The target is AdaA from Clostridiaceae, a bifunctional transcriptional activator and DNA repair enzyme; the sequence used here may be one domain of it. The binder is a nanobody, a single antibody domain that reaches its target mainly through three loops, CDR1, CDR2 and CDR3. Residues are numbered sequentially along each chain.

Target sequence: MLISLNKFFSDKMMDLSITKIDRDNKIPHILDYINKNLSKKLSLDLLSSIFYINKYHLCHLFKKNTGFTVQEYVIYKRIMKAKELLSQGISAVETCDAVGFGDYSNFYRYFKKVVGKTPKEFFMQ

Starting design: QVQLQESGGGLVQAGGSLRLSCAASGRTNSIFVVGWFRQAPGKEREFVAAINLLLDTTNYADSVKGRFTISRDNAKNTVYLQMNSLKPEDTAVYYCAAKDLERLRPQYDYWGQGTQVTVSS

Here is the predicted structure of the unmutated complex.
Amino acid sequence: MLISLNKFFSDKMMDLSITKIDRDNKIPHILDYINKNLSKKLSLDLLSSIFYINKYHLCHLFKKNTGFTVQEYVIYKRIMKAKELLSQGISAVETCDAVGFGDYSNFYRYFKKVVGKTPKEFFMQ
Amino acid sequence: QVQLQESGGGLVQAGGSLRLSCAASGRTNSIFVVGWFRQAPGKEREFVAAINLLLDTTNYADSVKGRFTISRDNAKNTVYLQMNSLKPEDTAVYYCAAKDLERLRPQYDYWGQGTQVTVSS
Repeated sequence: MLISLNKFFSDKMMDLSITKIDRDNKIPHILDYINKNLSKKLSLDLLSSIFYINKYHLCHLFKKNTGFTVQEYVIYKRIMKAKELLSQGISAVETCDAVGFGDYSNFYRYFKKVVGKTPKEFFMQ
Repeated sequence: QVQLQESGGGLVQAGGSLRLSCAASGRTNSIFVVGWFRQAPGKEREFVAAINLLLDTTNYADSVKGRFTISRDNAKNTVYLQMNSLKPEDTAVYYCAAKDLERLRPQYDYWGQGTQVTVSS
């Protein structure tokens, strides 16, 4: 494995950038964390703790920068992942658990709202 | 990609009612926020009401609370603004707008052409 001078300088400059961005804009890092952890509980309390930000300020900042709430974003991304898993042949019940929904009726409802079909209809296509 | 078309505007006497419609067409799968804005001559465009189609929540400007109701039909491609107890100061061009969750920015991404509402005294 080879490490170039350009990679070394890029990584060091990114580290310095992250420190300054952490004071002013944590949203890209929060989005990345959500996308990598969809199967887990993603509460405002947890995100507040991880990113060292008051949860009420987190809600405001997230909405201001993305135009959506954390809840809306998480629901949408979980449903998009669910489409992928159903397409791979994973059952609707197993998919619901795998993408972090704790309640199948909520999974069913949001899947239909986002996809326009029930999980069963989508799976059968 | 998404097209919005308003309808239902017109002339009405003060105290009357109108129902505006916003029909969405095109790729609407990621459209979950629809709002109404209005602009009177010589004034800036102002927020009126919005509905979140994913969470089924609504939000209203203080000037219209209790008089206007935003809703959607079961088809999910049409949003309504029921305007009751209309006042001359409600006279404006009303615009429908939508946010696309795939764009992830604070602005409304799509706008209709507007429909004129005129409230006479």

Every structure and outcome here comes from computation; none of these binders has been made or tested, so the effects on binding are predictions.

In the starting model, all three loops touch a surface built mostly from target helices. In CDR1, Ser30 and Phe32 pack on the target's Tyr76, Phe32 also reaches Val114, and Val33 packs on Phe68. In CDR2, Asn52 hydrogen-bonds to Glu72, Leu54 packs on Glu72, Ile75 and Tyr110, Leu55 covers Gln71 and Glu72, and Asp56 forms a salt bridge with Lys113. In CDR3, Leu101 lies against Phe68, Glu72, Tyr73 and Tyr76, while Leu104 packs on Thr66 and Tyr73. Lys99, Glu102 and Arg105 add hydrogen bonds to Gly67, Tyr76 and Thr66.

Each variant below is built on the current lead, the best design so far, and is compared with it.

## Glutamate in place of Phe32

This swap puts an acidic side chain in the middle of CDR1. It is predicted to destabilize the complex strongly, and the lead stays as it was. Phe32 packs on the target's Tyr76 and Val114, but the variant's own pose is too uncertain to show what glutamate does there. A likely reason is that a charged group is a poor replacement for an aromatic ring against these largely apolar neighbors.

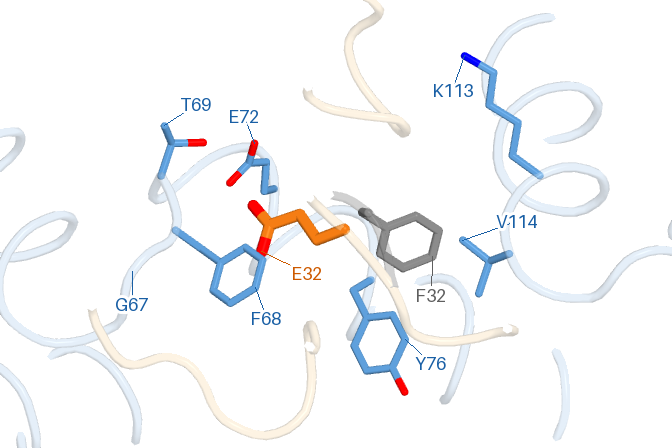
Glutamate (orange) in place of Phe32 (gray), laid onto the earlier pose, near target residues (blue) including Tyr76 and Val114. The close-ups each come from a single predicted structure, whose polar contacts are dashed; the text counts only contacts that most of the models share.

## Glutamine in place of Leu104

Here a CDR3 leucine becomes a polar side chain of similar length. The variant scores far below the current lead, which is kept. Leu104 packs on the target's Thr66 and Tyr73; no reliable contacts can be read for glutamine. The loss probably reflects polarity, since an amide gives up much of leucine's apolar character beside the tyrosine ring.

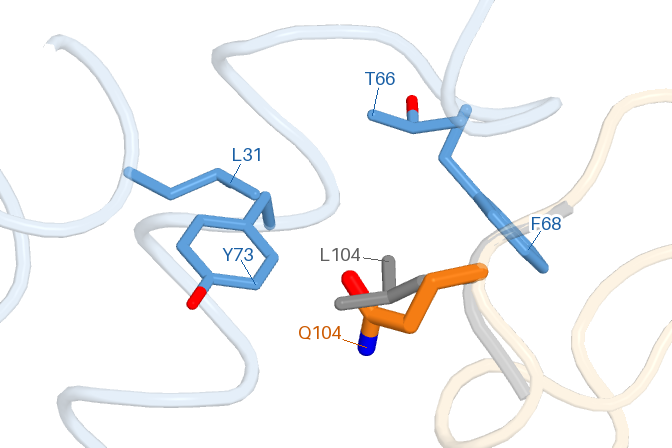
Glutamine in place of Leu104, laid onto the earlier pose, near the target's Leu31, Thr66, Phe68 and Tyr73.

## Aspartate in place of Leu54

The CDR2 residue Leu54 is exchanged for a shorter, negatively charged one. Predicted binding is much weaker, and the swap is dropped. Leu54's side chain packs on the target's Glu72, Ile75 and Tyr110, while its backbone hydrogen-bonds to Lys113. The model does not settle on a dependable position for the aspartate. Losing apolar contact with Ile75 and Tyr110 is a plausible cause.

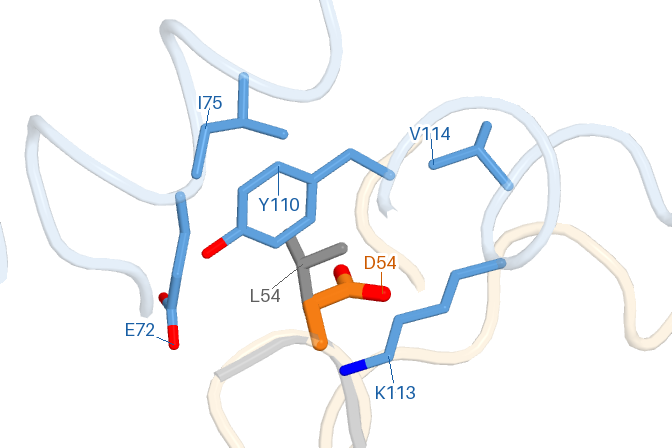
Aspartate in place of Leu54, laid onto the earlier pose, near the target's Glu72, Ile75, Tyr110, Lys113 and Val114.

## Glutamate in place of Asp100

This CDR3 swap keeps the negative charge and lengthens the side chain slightly. The predicted effect is nevertheless strongly negative, so Asp100 remains. In the lead, Asp100 only grazes the target's Phe68, and the variant's interface cannot be modelled with confidence. So small a contact does not explain so large a drop.

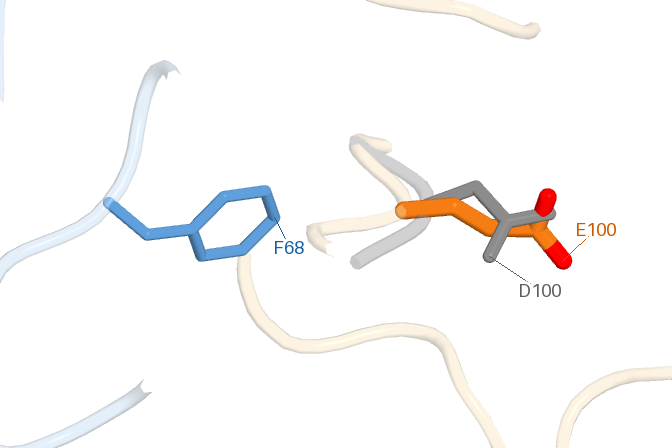
Glutamate in place of Asp100, laid onto the earlier pose, near the target's Phe68.

## Arginine in place of Leu54, glutamate in place of Asp56

Two CDR2 residues change together: Leu54 gains a long, positively charged side chain, and Asp56 keeps its charge on a longer one. The pair scores below the current lead, and neither swap is carried forward. Leu54 supplies apolar packing on Ile75 and Tyr110, and Asp56 a salt bridge with the target's Lys113, but the new arrangement is unclear. Arginine may suffer from sitting near Lys113, which has the same charge, though this variant cannot separate the two effects.

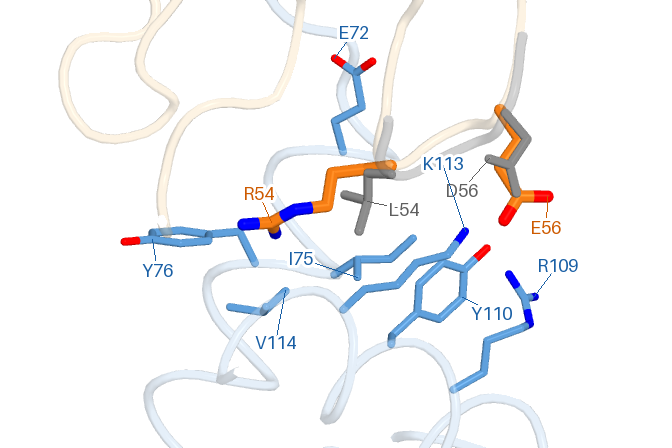
Arginine in place of Leu54 and glutamate in place of Asp56, laid onto the earlier pose, near target residues including Glu72, Tyr110 and Lys113.

## Tryptophan in place of Val33

A small CDR1 side chain gives way to a large aromatic one. This swap is predicted to stabilize the complex by a wide margin, and the variant becomes the current lead. Val33 packs on the target's Phe68; Trp33 keeps that contact and adds a hydrogen bond to Glu72. Elsewhere, Leu55 now also packs on Tyr110. The gain may well come from tryptophan's larger aromatic surface, together with its ability to hydrogen-bond.

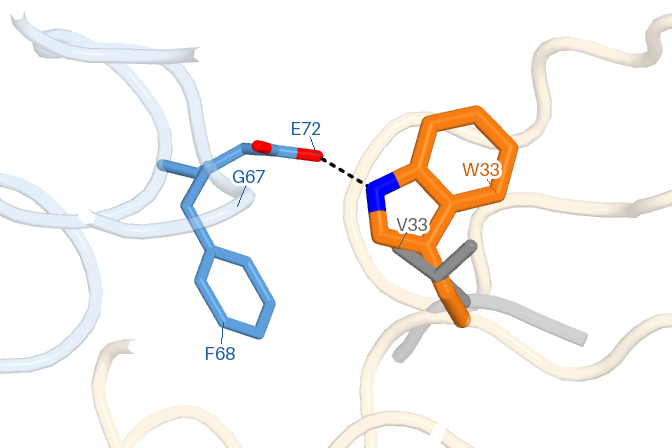
Tryptophan in place of Val33, near the target's Gly67, Phe68 and Glu72.

## Isoleucine in place of Leu54, tyrosine in place of Glu102

This variant, built on the Trp33 lead, pairs a subtle reshaping in CDR2 with the replacement of an acidic CDR3 residue by an aromatic one. It scores far below the lead, and both swaps are discarded. Leu54 has its packing on Glu72, Ile75 and Tyr110 to lose, and Glu102 its hydrogen bond to and packing on Tyr76. With no dependable pose and two simultaneous changes, the damage cannot be assigned to either.

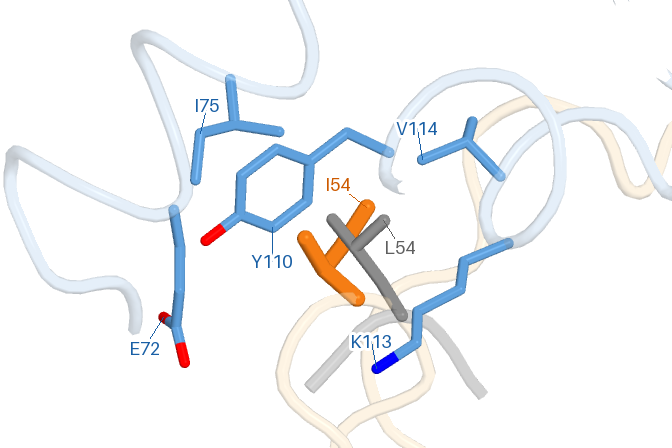
Isoleucine in place of Leu54, near the target's Glu72, Ile75, Tyr110, Lys113 and Val114.

## Glycine in place of Ser30, serine in place of Leu101

Both swaps, one in CDR1 and one in CDR3, trim side chains. Together they weaken predicted binding, and the lead is unchanged. Ser30 packs on the target's Tyr76, which Gly30 scarcely meets. Leu101 packs on Phe68, Tyr73 and Tyr76, whereas Ser101 keeps only Phe68 and Tyr76. Less side-chain surface on the target's aromatic residues is a reasonable explanation, but the two contributions remain tangled.

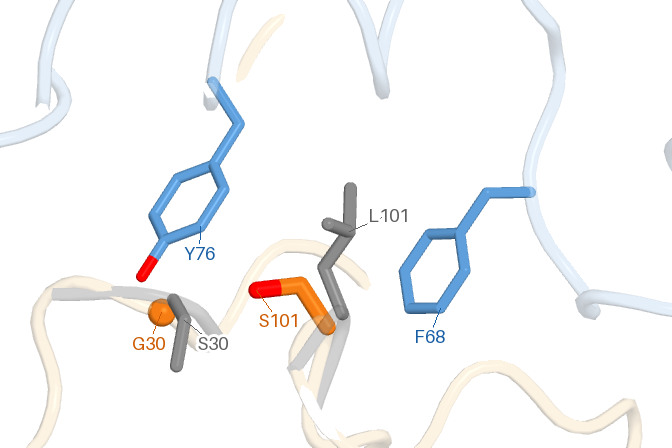
Glycine in place of Ser30 and serine in place of Leu101, with the old binder laid onto the new pose, near the target's Phe68 and Tyr76.

## Glycine in place of Arg105

This CDR3 swap removes an entire charged side chain. The variant is predicted to destabilize the complex, and Arg105 is retained. Yet the contacts look no poorer: Arg105 bonds backbone to backbone with the target's Thr66, and Gly105 does so with both Thr66 and Gly67, while Leu104 gains packing on Phe68. The listed contacts therefore leave the result unexplained.

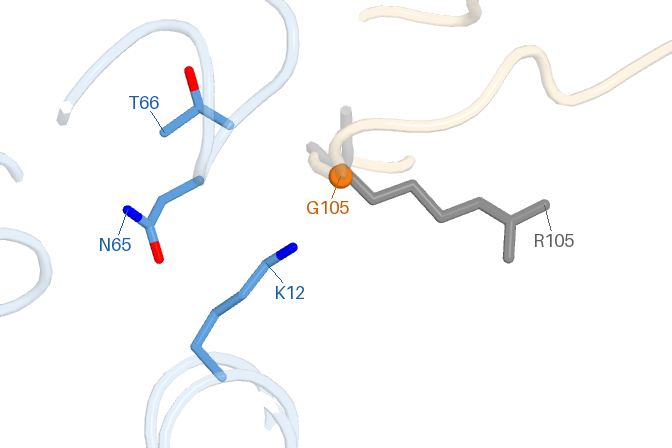
Glycine in place of Arg105, with the old binder laid onto the new pose, near the target's Lys12, Asn65 and Thr66.

## Valine in place of Ser30

Ser30 changes alone this time, to a slightly larger, apolar residue. Predicted binding is weaker, so the serine stays. Its packing on the target's Tyr76 fades to a marginal touch with Val30. The lost contact agrees with the outcome, although it is not evident why a larger side chain should touch less.

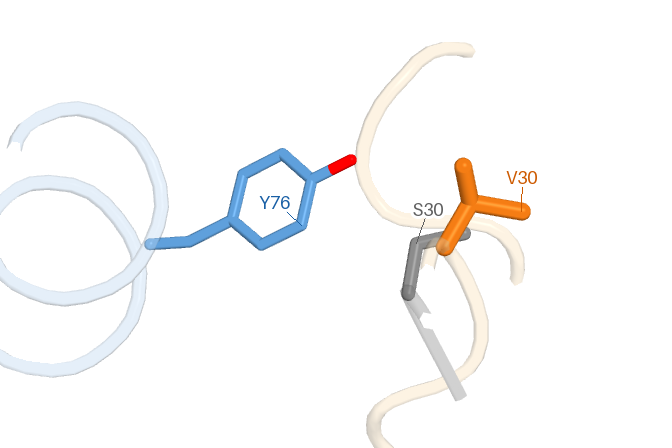
Valine in place of Ser30, near the target's Tyr76.

## Leucine in place of Phe32

Phe32 in CDR1 is swapped for a smaller side chain that is still apolar. The predicted effect is strongly positive, and this variant, which also carries Trp33, is the new lead. Phe32 packs on the target's Tyr76 and Val114; Leu32 keeps Tyr76, gives up Val114 and gains Phe68. Lys99 also comes to pack on Gly67. Leucine may simply suit the space better while preserving the apolar character that glutamate lacked here.

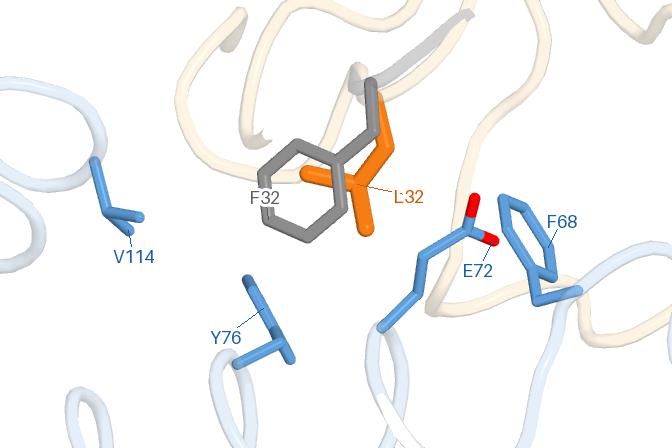
Leucine in place of Phe32, near the target's Phe68, Glu72, Tyr76 and Val114.

## Arginine in place of Asn52, isoleucine in place of Leu101

One swap brings a long, positive side chain into CDR2; the other reshapes an apolar residue in CDR3. The pair scores above the current lead, and both are carried forward. Asn52 hydrogen-bonds to the target's Glu72, while Arg52 forms a salt bridge with it, packs on it and hydrogen-bonds to the backbone of Gly67, despite lying close to the like-charged Lys63. Ile101 retains Phe68, Tyr73 and Tyr76 and adds Glu72.

There are trade-offs: Trp33 loses its hydrogen bond to Glu72, and Lys99 its bond to Gly67's backbone. Leu55, Leu104 and Pro106 gain packing on Glu72, Leu31 and Asn65 respectively. Opposite charges at Arg52 and Glu72 probably help, but the shares of the two swaps are not resolved.

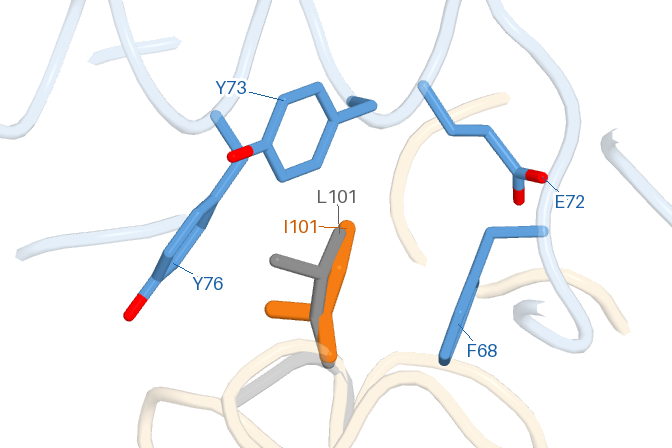
Isoleucine in place of Leu101, near the target's Phe68, Glu72, Tyr73 and Tyr76.

## Aspartate in place of Leu104

Leu104 is tested again, now with a short, negatively charged replacement. The variant falls below the lead in predicted binding, and the leucine is kept. Leu104 packs on the target's Leu31, Thr66 and Tyr73, contacts that become marginal with Asp104. Arg105 loses its backbone bond to Thr66, and Pro106 its packing on Asn65. As with glutamine, polarity seems ill suited to this patch.

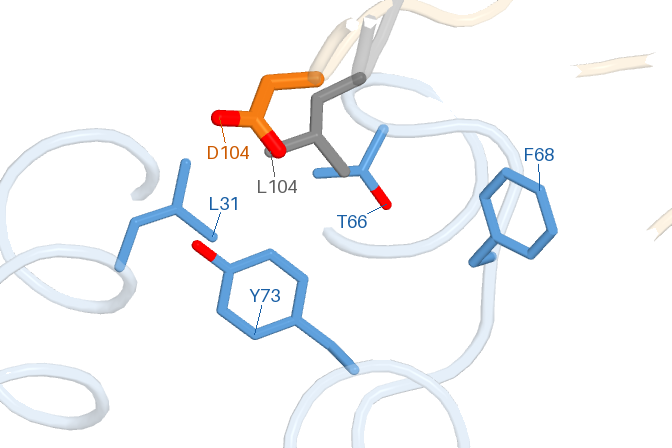
Aspartate in place of Leu104, near the target's Leu31, Thr66, Phe68 and Tyr73.

## Arginine in place of Leu54, leucine in place of Pro106

Arginine returns at position 54, now alongside a CDR3 swap that replaces a proline. The combination is predicted to destabilize the complex strongly, and neither change is adopted. Leu54 packs on the target's Glu72, Ile75 and Tyr110, and Pro106 on Asn65; the variant's contacts cannot be modelled reliably. A positive charge near Lys113 could again be unfavorable, but the effect of replacing Pro106 is not isolated.

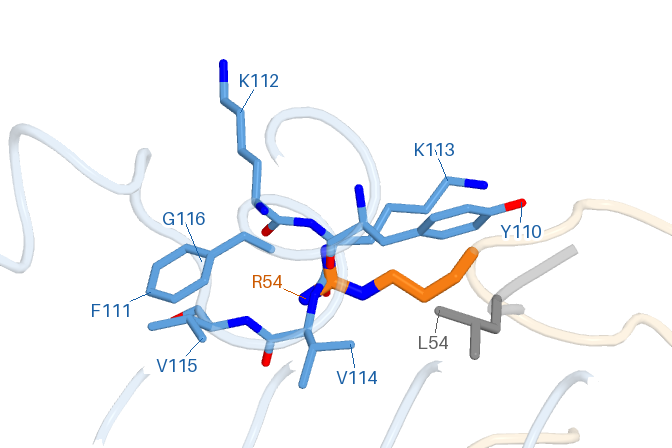
Arginine in place of Leu54, laid onto the earlier pose, near target residues including Tyr110, Lys113 and Val114.

## Glutamate in place of Asp56

This CDR2 swap, seen earlier only in a pair, is now made alone. It leaves predicted binding essentially unchanged, and the lead keeps Asp56. Both acids form a salt bridge with the target's Lys113; Glu56 also packs on it, as does Leu54. The shared negative charge probably accounts for the similar outcome.

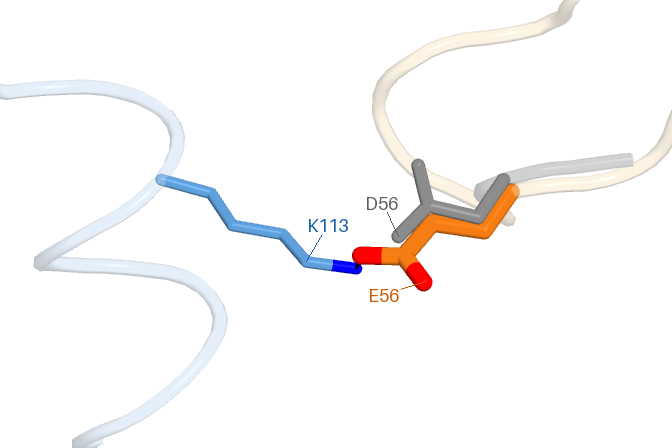
Glutamate in place of Asp56, near the target's Lys113.

## The final design

The best design overall is the lead that carries Leu32, Trp33, Arg52 and Ile101. It scores far above the starting design, and its interface is modelled with confidence.

Final design: QVQLQESGGGLVQAGGSLRLSCAASGRTNSILWVGWFRQAPGKEREFVAAIRLLLDTTNYADSVKGRFTISRDNAKNTVYLQMNSLKPEDTAVYYCAAKDIERLRPQYDYWGQGTQVTVSS

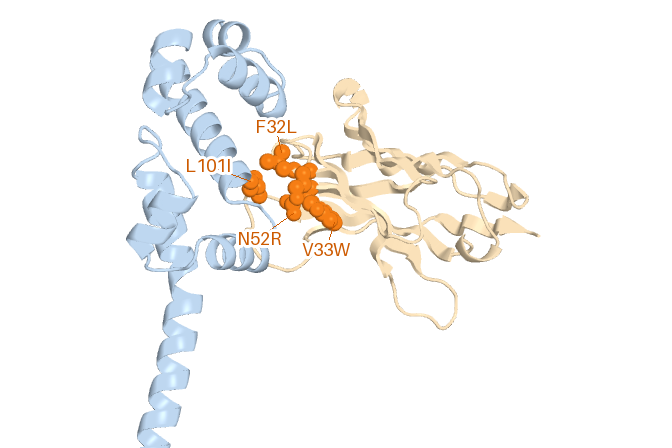
The whole final complex, with the target in pale blue, the binder in pale orange, and the side chains that differ from the start as orange spheres.

## What this target wants from a binder

The predictions favor an apolar core ringed by well-placed charges. In CDR1, position 32 calls for a side chain that is apolar but not too bulky: leucine scores above phenylalanine, and glutamate far below it. Position 33 rewards a broad aromatic residue against Phe68. Ser30 is worth keeping beside Tyr76, since valine alone weakens predicted binding.

In CDR2, Leu54 is best left alone. Aspartate there is strongly unfavorable by itself, and every pair that replaces Leu54 also loses ground, though those pairs do not isolate its role. Position 56 needs a negative charge for Lys113, and aspartate and glutamate serve about equally well. A positive charge at position 52 suits Glu72, with the caution that arginine was tested only together with Ile101.

In CDR3, position 104 should stay apolar against Leu31, Thr66 and Tyr73, as both polar replacements lower predicted binding. Position 101 also appears to favor a sizeable apolar side chain near Phe68, Tyr73 and Tyr76, but its swaps were never tested alone. Asp100 and Arg105 are better preserved, even though their contacts do not show why. The main things to avoid are polar or charged groups in the apolar patches, and the assumption that a residue with few visible contacts is free to change.